Interviewer: The target is an ABM domain-containing protein from Dermatophilaceae: MTSFYAEFTAAAGREDDCARLVADYTQATRAEEGCVVFEPYVERDRPRRYFIYEVYEDDQAFADHVASPHGVQFNEQLGDVIEEDASRLKFLDRPPLND

The starting binder is a nanobody: EVQLQASGGGLVQAGGSLRLSCAASGRISENSVMAWFRQAPGKEREFVTAIILGANIKSYTDSVKGRFTISRDNAKNTVYLEMNSLKPEDTAVYYCATLTDIRRASFRNPDGMDYWGQGTQVTVSS

Backbone model:
């Protein structure tokens, strides 16, 4: 499985546009056969700050996701409504757990 | 701007091994992809393998799985392609390429790559 989170901050005055983009992207991404988890959040005390937890079946499913028409479109449009140049991705491994 | 230097090609007999190197200079981030493509005479450039640099996520085309291994030297902006059990069908010019951010395009599509290195010839004789 391929796990990561994405972070970005909606620009001041663009909060509704960013929310709309994220909502549409969530619906499209969850419809992908290879999408296991797609869960957007905002920070409680910083509600313009997004955190999206994502899991795909494997590296192929992740590659198909980023190359999808909705993936390319989202990343293009997101750049216009956030403070950063682009979302920041952090890939994750499961830590070793006792029992 | 990224510059890429590929090396390590040559002539080898079927069943043999080669190691290719691709050194990158310029802006590389953890979301960047370094990829190998190859082009046989009369054919289109095709995806071979790629590595997402920060995450060390690797992808291989089916025909090379189990025979080729991509790796990265974390101390340098250099990736390696270890090619084992080479077949005459692997004969091609091998190119390294970068996609500066995985969110911009599919790393399996040559049209999506941002920068290309010069090719290095790999010839596998029977």
């Amino acid at each position: 499985m391929t796990s990561f989170y994405a972070e970005f901050t909606a620009a001041a005055g663009r909060e509704d546009d960013c929310a709309r983009l994220v909502a549409d992207y969530t619906q499209a991404t969850r419809a992908e056969e290879g999408c296991v988890v797609f869960e957007p959040y905002v920070e409680r005390d910083r509600p313009r700050r997004y955190f999206i937890y994502e899991v795909y079946e494997d590296d192929q499913a992740f590659a198909d996701h980023v190359a999808s028409p909705h993936g390319v479109q989202f990343n293009e449009q997101l750049g216009d409504v956030i403070e950063e140049d682009a979302s920041r991705l952090k890939f994750l491994d499961r830590p070793p757990l006792n029992d | 701007e990224v510059q890429l230097q590929a090396s390590g090609g040559g002539l080898v007999q079927a069943g043999g091994s080669l190691r290719l190197s691709c050194a990158a200079s310029g802006r590389i981030s953890e979301n960047s992809v370094m990829a190998w493509f190859r082009q046989a005479p009369g054919k289109e450039r095709e995806f071979v393998t790629a590595i997402i640099l920060g995450a060390n996520i690797k992808s291989y085309t089916d025909s090379v799985k189990g025979r080729f291994t991509i790796s990265r030297d974390n101390a340098k902006n250099t990736v390696y392609l270890e090619m084992n059990s080479l077949k005459p069908e692997d004969t091609a010019v091998y190119y390294c390429a970068t996609l500066t951010d995985i969110r911009r395009a599919s790393f399996r599509n040559p049209d999506g790559m941002d920068y290309w290195g010069q090719g290095t010839q790999v010839t596998v004789s029977s």

Where do they meet?

Designer: The site combines a helical stretch of the target, from Asp59 to Glu76, with strand residues including Ser87, Leu89 and Phe91. The nanobody reaches it mainly through its CDR2 and CDR3 loops. Numbering is sequential along each chain, rather than by an antibody scheme. All structures and binding effects here are computed, with nothing measured.

Interviewer: The first candidate changes the binder's isoleucine 102 to tyrosine and arginine 104 to phenylalanine. What happens?

Designer: In CDR3, Ile102 rests on the target's Phe62 and Leu89, while Arg104 has no steady partner. The pair is predicted to improve binding and becomes the running best. Tyr102 keeps both contacts and Phe104 meets target Ala86, although binder Glu30 loses its salt bridge to target Lys90. Added aromatic packing may explain the gain, but neither mutation can claim it alone.

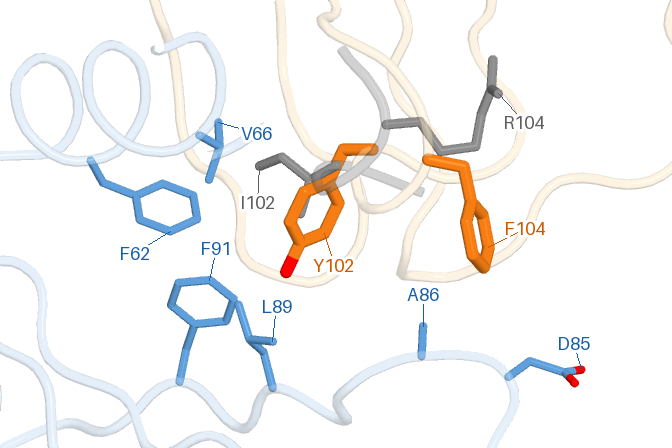
Isoleucine 102 to tyrosine and arginine 104 to phenylalanine near target Phe62, Ala86 and Leu89, with old side chains gray, new ones orange and target residues blue. Each close-up shows one of several predicted models, with close polar atoms joined by dashes; only those that persist from model to model count as bonds in the text.

Interviewer: What about phenylalanine 107 to tyrosine?

Designer: Phe107, in CDR3, lies against the target's Ala63 and Val66. Computed binding goes down, so phenylalanine stays. Tyrosine keeps Ala63 but loses Val66, perhaps because accommodating its hydroxyl moves the ring in this setting.

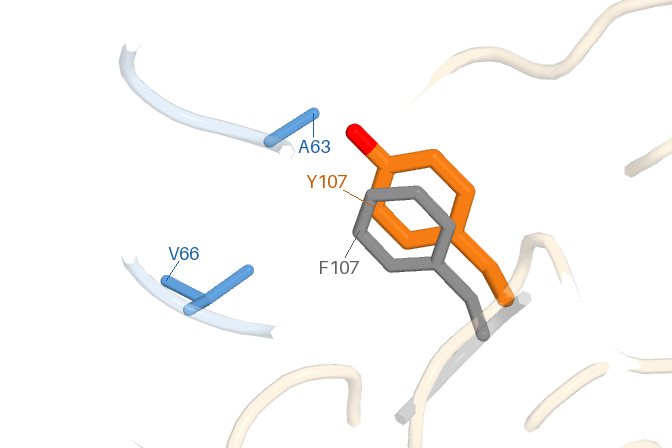
Phenylalanine 107 to tyrosine beside target Ala63 and Val66.

Interviewer: And isoleucine 57 to valine, phenylalanine 104 to arginine and methionine 113 to tyrosine?

Designer: Ile57, in CDR2, touches target Asp59, Phe62 and Phe91; Phe104 touches target Ala86; Met113 has no stable contact. The set is predicted to be harmful and is dropped. Val57 keeps the same partners, Arg104 only grazes target Asp85, and Tyr113 finds none. Reduced nonpolar packing is a plausible cause.

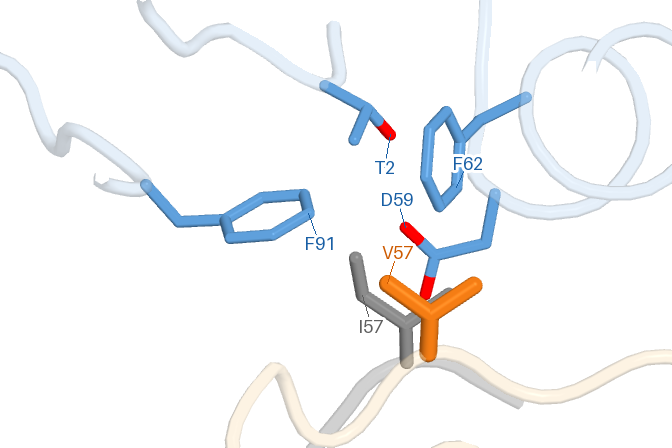
Isoleucine 57 to valine among target Asp59, Phe62 and Phe91.

Interviewer: What does arginine 103 to phenylalanine do?

Designer: Arg103, in CDR3, leans on target Ala86 and hydrogen-bonds to the backbone of target Ser87. The mutation is predicted to impair binding greatly, so arginine stays. No reliable arrangement of the complex emerges. A phenyl ring cannot donate that hydrogen bond, which may be the trouble.

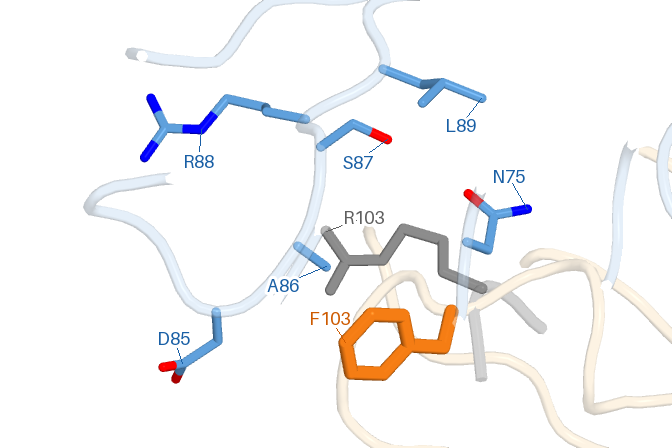
Arginine 103 to phenylalanine near target Asn75, Ala86 and Ser87.

Interviewer: How about isoleucine 52 to phenylalanine with serine 106 to asparagine?

Designer: Ile52, in CDR2, just brushes target Phe62, and Ser106, in CDR3, sits on target Ala67. Computed binding goes up sharply, making this the running best. Phe52 now packs against Phe62, and Asn106 spans target Ala67 and Val72. The larger side chains probably fill spare room, though their contributions cannot be separated.

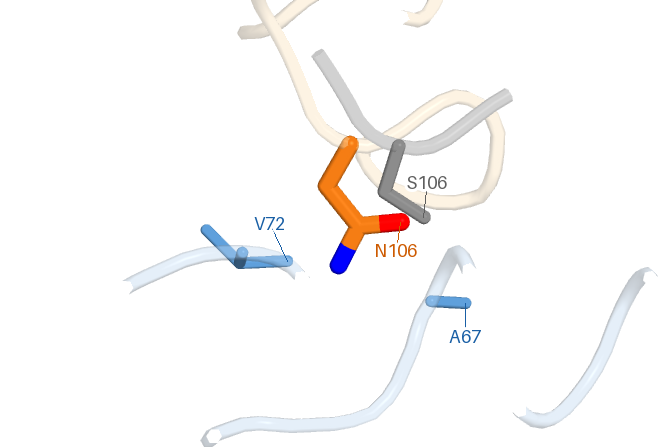
Serine 106 to asparagine beside target Ala67 and Val72.

Interviewer: Next come arginine 103 to serine, asparagine 106 to tyrosine and phenylalanine 107 to leucine.

Designer: On the target, Arg103 holds Ala86 and Ser87, Asn106 meets Ala67 and Val72, and Phe107 covers Ala63, Val66 and Ala67. This candidate is predicted to be very harmful and is discarded. Its placement is too uncertain to read contacts from. Serine may be too short to reach the strand, but the other mutations could matter too.

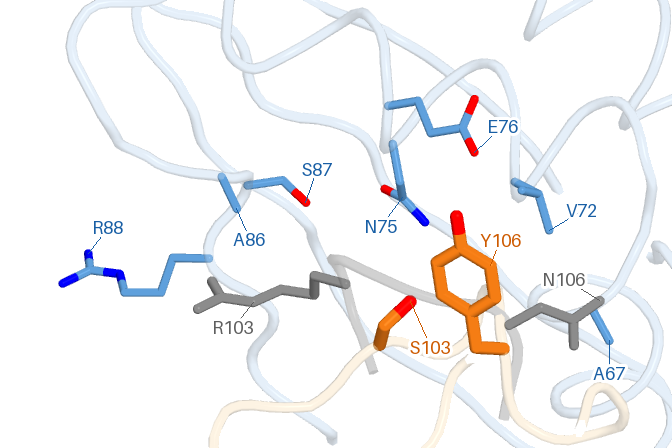
Arginine 103 to serine and asparagine 106 to tyrosine, overlaid on the earlier pose near target Ala67, Val72 and Ser87.

Interviewer: What of tyrosine 102 to serine, asparagine 106 to phenylalanine and arginine 108 to threonine?

Designer: Tyr102 covers target Phe62, Val66 and Leu89, Asn106 touches target Ala67 and Val72, and Arg108 forms a salt bridge with target Asp64. Computed binding goes down steeply, and the running best stands. The nanobody shifts: Ser102 and Thr108 make only glancing contact, Phe106 meets target Glu76, and Arg103 loses its backbone hydrogen bond. Removing both a ring and a charge pair probably unseats the loop.

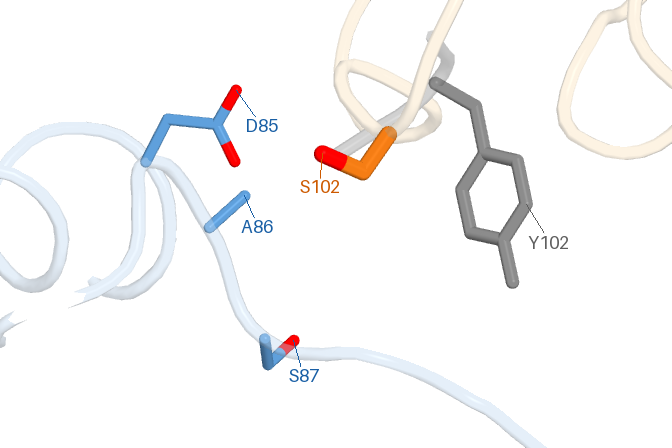
Tyrosine 102 to serine near target Asp85, Ala86 and Ser87, with the old binder overlaid on the new pose.

Interviewer: And isoleucine 57 to tryptophan, tyrosine 102 to leucine and arginine 103 to glutamine?

Designer: Ile57 and Tyr102 both touch the patch around target Phe62, while Arg103 bonds to target Ser87. The combination is predicted to impair binding severely and is set aside. Without a trustworthy pose, crowding by tryptophan and the loss of arginine's reach are only possible explanations.

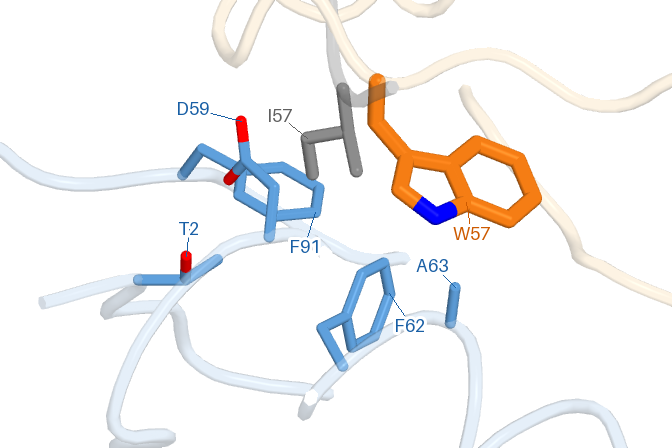
Isoleucine 57 to tryptophan among target Asp59, Phe62 and Phe91.

Interviewer: What happens with alanine 55 to proline?

Designer: Ala55, in CDR2, rests on target Phe91. The mutation is predicted to be helpful and joins the running best. Proline touches the same ring, so the contacts alone do not explain the gain. It may stiffen the loop in a suitable shape.

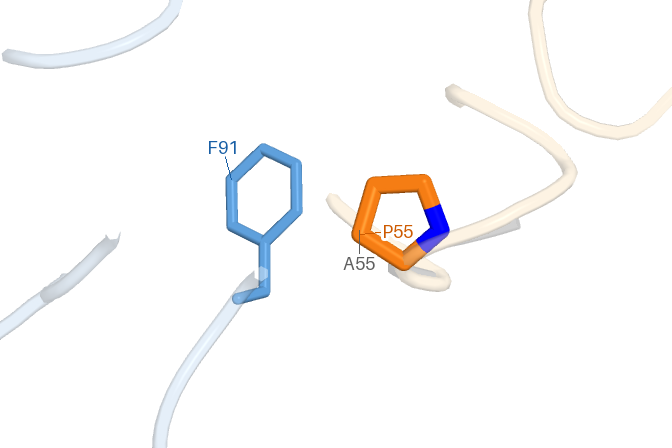
Alanine 55 to proline beside target Phe91.

Interviewer: Then phenylalanine 52 to tyrosine, proline 55 to isoleucine and phenylalanine 104 to leucine?

Designer: Phe52 contacts target Phe62 and Val66, Pro55 target Phe91, and Phe104 target Ala86. Computed binding goes down a long way, so none is kept. The binder cannot be placed with confidence. A hydroxyl against a nonpolar patch, or the loss of proline's rigidity, might contribute.

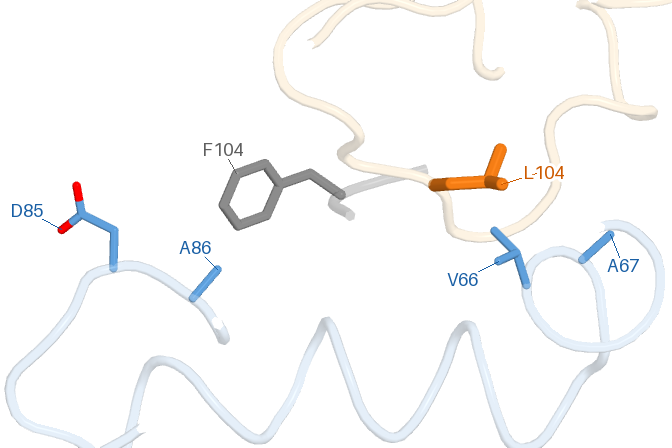
Phenylalanine 104 to leucine, overlaid on the earlier pose near target Asp85 and Ala86.

Interviewer: How do serine 59 to leucine and arginine 103 to alanine fare?

Designer: Both original side chains make hydrogen bonds, Ser59 of CDR2 to target Gln60 and Arg103 to target Ser87. The pair is predicted to be strongly harmful and is dropped. In a shifted pose, Leu59 meets target Ala63 and Ala103 scarcely reaches target Ala86 and Ser87. Neither new side chain can hydrogen-bond, which likely lets the binder slip.

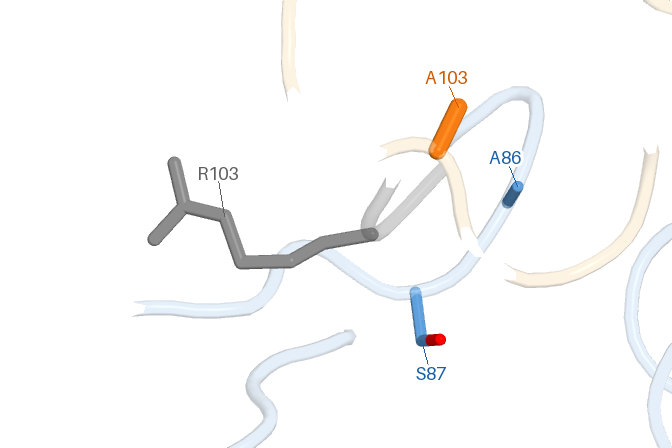
Arginine 103 to alanine near target Ala86 and Ser87, with the old binder overlaid on the new pose.

Interviewer: And asparagine 56 to aspartate?

Designer: Asn56 lies in CDR2 without a lasting target contact. The mutation is predicted to be harmless but brings no clear gain, so it is not carried forward. Aspartate also lacks a partner, which may be why its charge matters little.

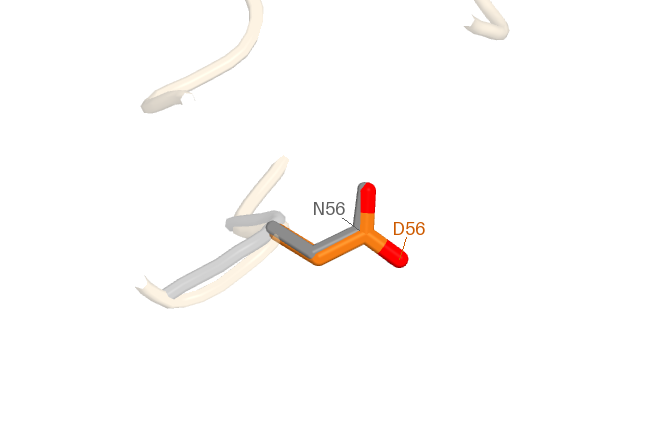
Asparagine 56 to aspartate, with no target residue close enough to draw.

Interviewer: What about valine 33 to alanine, phenylalanine 107 to tyrosine and asparagine 109 to aspartate?

Designer: Val33 in CDR1 and Asn109 in CDR3 have no steady partners; Phe107 covers target Ala63, Val66 and Ala67. Computed binding goes up, and all three enter the running best. Tyr107 keeps Ala63 and Ala67, while Ala33 and Asp109 still lack stable contacts. Phe52 gains target Ala63 and Arg103 gains target Asn75, as Arg103 and Phe104 leave target Ala86. Since tyrosine alone is unfavorable in the earlier candidate, its companions or the intervening mutations may change how the loop sits.

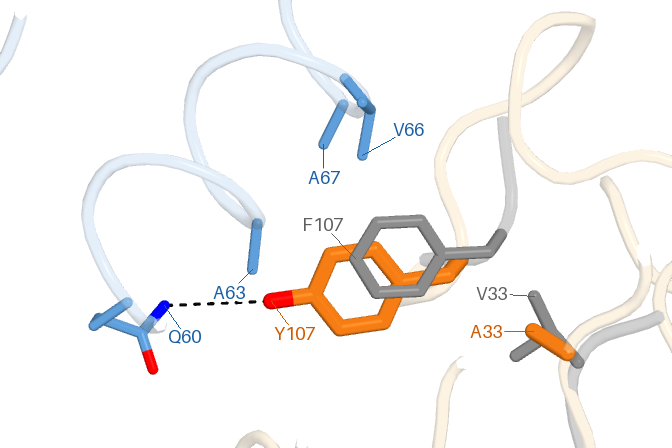
Phenylalanine 107 to tyrosine and valine 33 to alanine, with target Ala63, Val66 and Ala67.

Interviewer: Now serine 59 to tyrosine, arginine 103 to leucine and asparagine 106 to phenylalanine?

Designer: Ser59 bonds to target Gln60, and Asn106 touches target Ala67. Arg103 now bonds to both backbone and side chain of target Ser87, lies along target Asn75 and Leu89, and bonds to Asn75 through its own backbone. The set is predicted to impair binding greatly and is rejected. No dependable pose appears, plausibly because bulky groups replace well-placed polar ones.

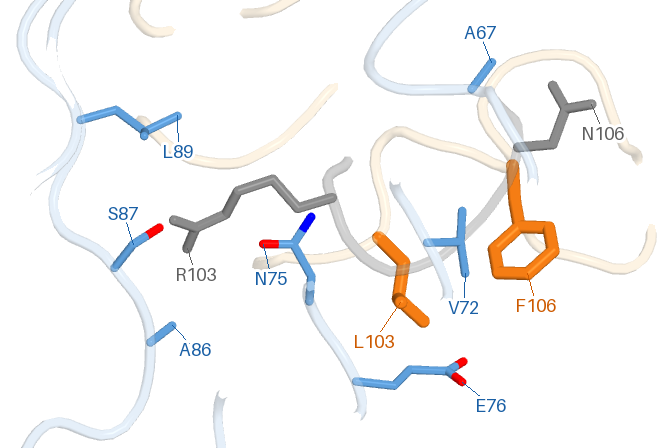
Arginine 103 to leucine and asparagine 106 to phenylalanine, overlaid on the earlier pose near target Ala67, Asn75 and Ser87.

Interviewer: What does tyrosine 107 to leucine do?

Designer: Tyr107 lies across target Ala63 and Ala67. Computed binding goes down markedly, so tyrosine stays. Leucine makes no sustained contact, Tyr102 leaves target Phe62, and Arg103 loses its bond to the side chain of target Ser87. A broad ring seems to cover these small alanines better and may brace the rest of CDR3.

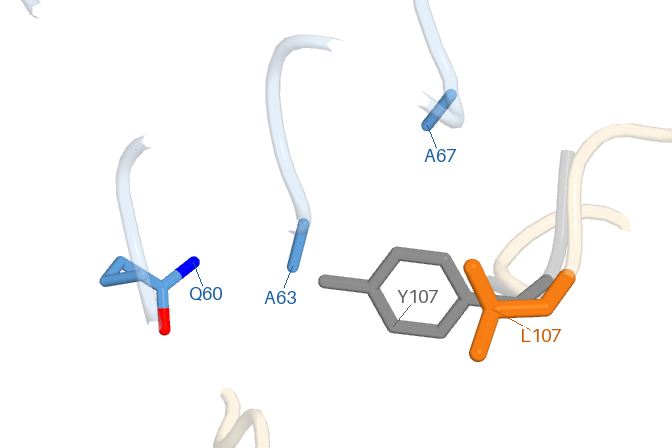
Tyrosine 107 to leucine near target Gln60, Ala63 and Ala67.

Interviewer: And tyrosine 102 to asparagine?

Designer: Tyr102 presses on target Phe62 and Val66. The mutation is predicted to be very harmful, leaving the running best unchanged. The binder moves, Asn102 lands on target Ala86, and Arg103 loses its bond to the Ser87 backbone. New contacts elsewhere do not compensate, suggesting that a small polar residue cannot hold the loop on this hydrophobic patch.

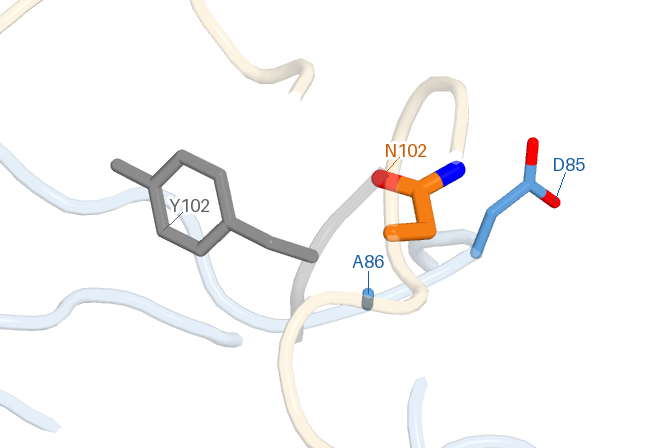
Tyrosine 102 to asparagine near target Asp85 and Ala86, with the old binder overlaid on the new pose.

Interviewer: How about arginine 103 to threonine with tyrosine 107 to valine?

Designer: Arg103 engages target Asn75, Ser87 and Leu89, and Tyr107 covers target Ala63 and Ala67. Computed binding goes down heavily, and neither is kept. The pose is unresolved, but these short, branched side chains probably lack the necessary reach.

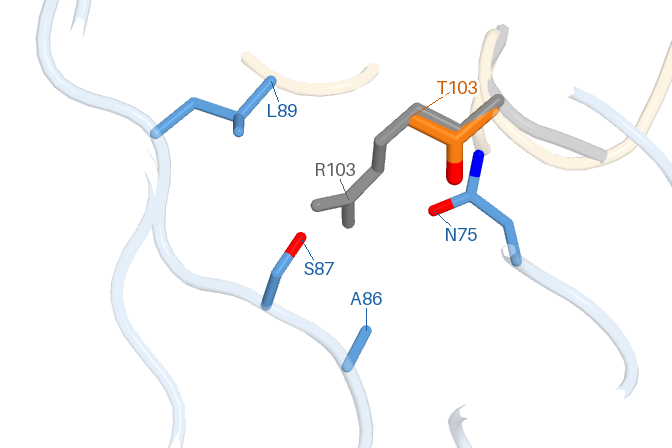
Arginine 103 to threonine, overlaid on the earlier pose near target Asn75, Ser87 and Leu89.

Interviewer: Which design is best overall?

Designer: The one carrying Ala33, Phe52, Pro55, Tyr102, Phe104, Asn106, Tyr107 and Asp109. It has a confidently modelled interface and far better predicted binding than the start: EVQLQASGGGLVQAGGSLRLSCAASGRISENSAMAWFRQAPGKEREFVTAIFLGPNIKSYTDSVKGRFTISRDNAKNTVYLEMNSLKPEDTAVYYCATLTDYRFANYRDPDGMDYWGQGTQVTVSS

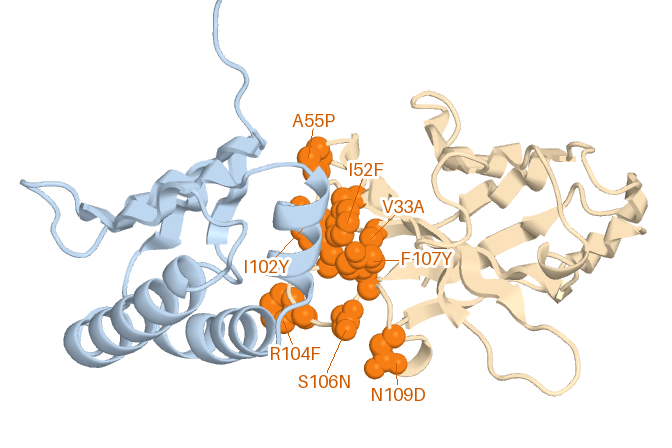
The final complex, with the target pale blue, the binder pale orange and side chains that differ from the start as orange spheres.

Interviewer: So what does this target want from a binder?

Designer: The predictions favor aromatic cover for its helical face: Phe52 and Tyr102 on target Phe62 and Val66, and a ring at 107 over target Ala63 and Ala67. Whether that ring is better as phenylalanine or tyrosine may depend on its surroundings. They also favor arginine at 103, reaching target Ser87. Every candidate replacing it fares far worse, although only phenylalanine is tested alone.

Around that core, they favor proline at 55 against target Phe91. The best design also pairs Ile57 with target Phe62, Ser59 with target Gln60, Phe104 with target Asn75 and Glu76, Asn106 with target Ala67, and Arg108 with target Asp64, though none of these is tested in isolation. The predictions argue against small polar residues at 102, aliphatic residues at 107, and trading the hydrogen bonds at 103 for hydrophobic bulk.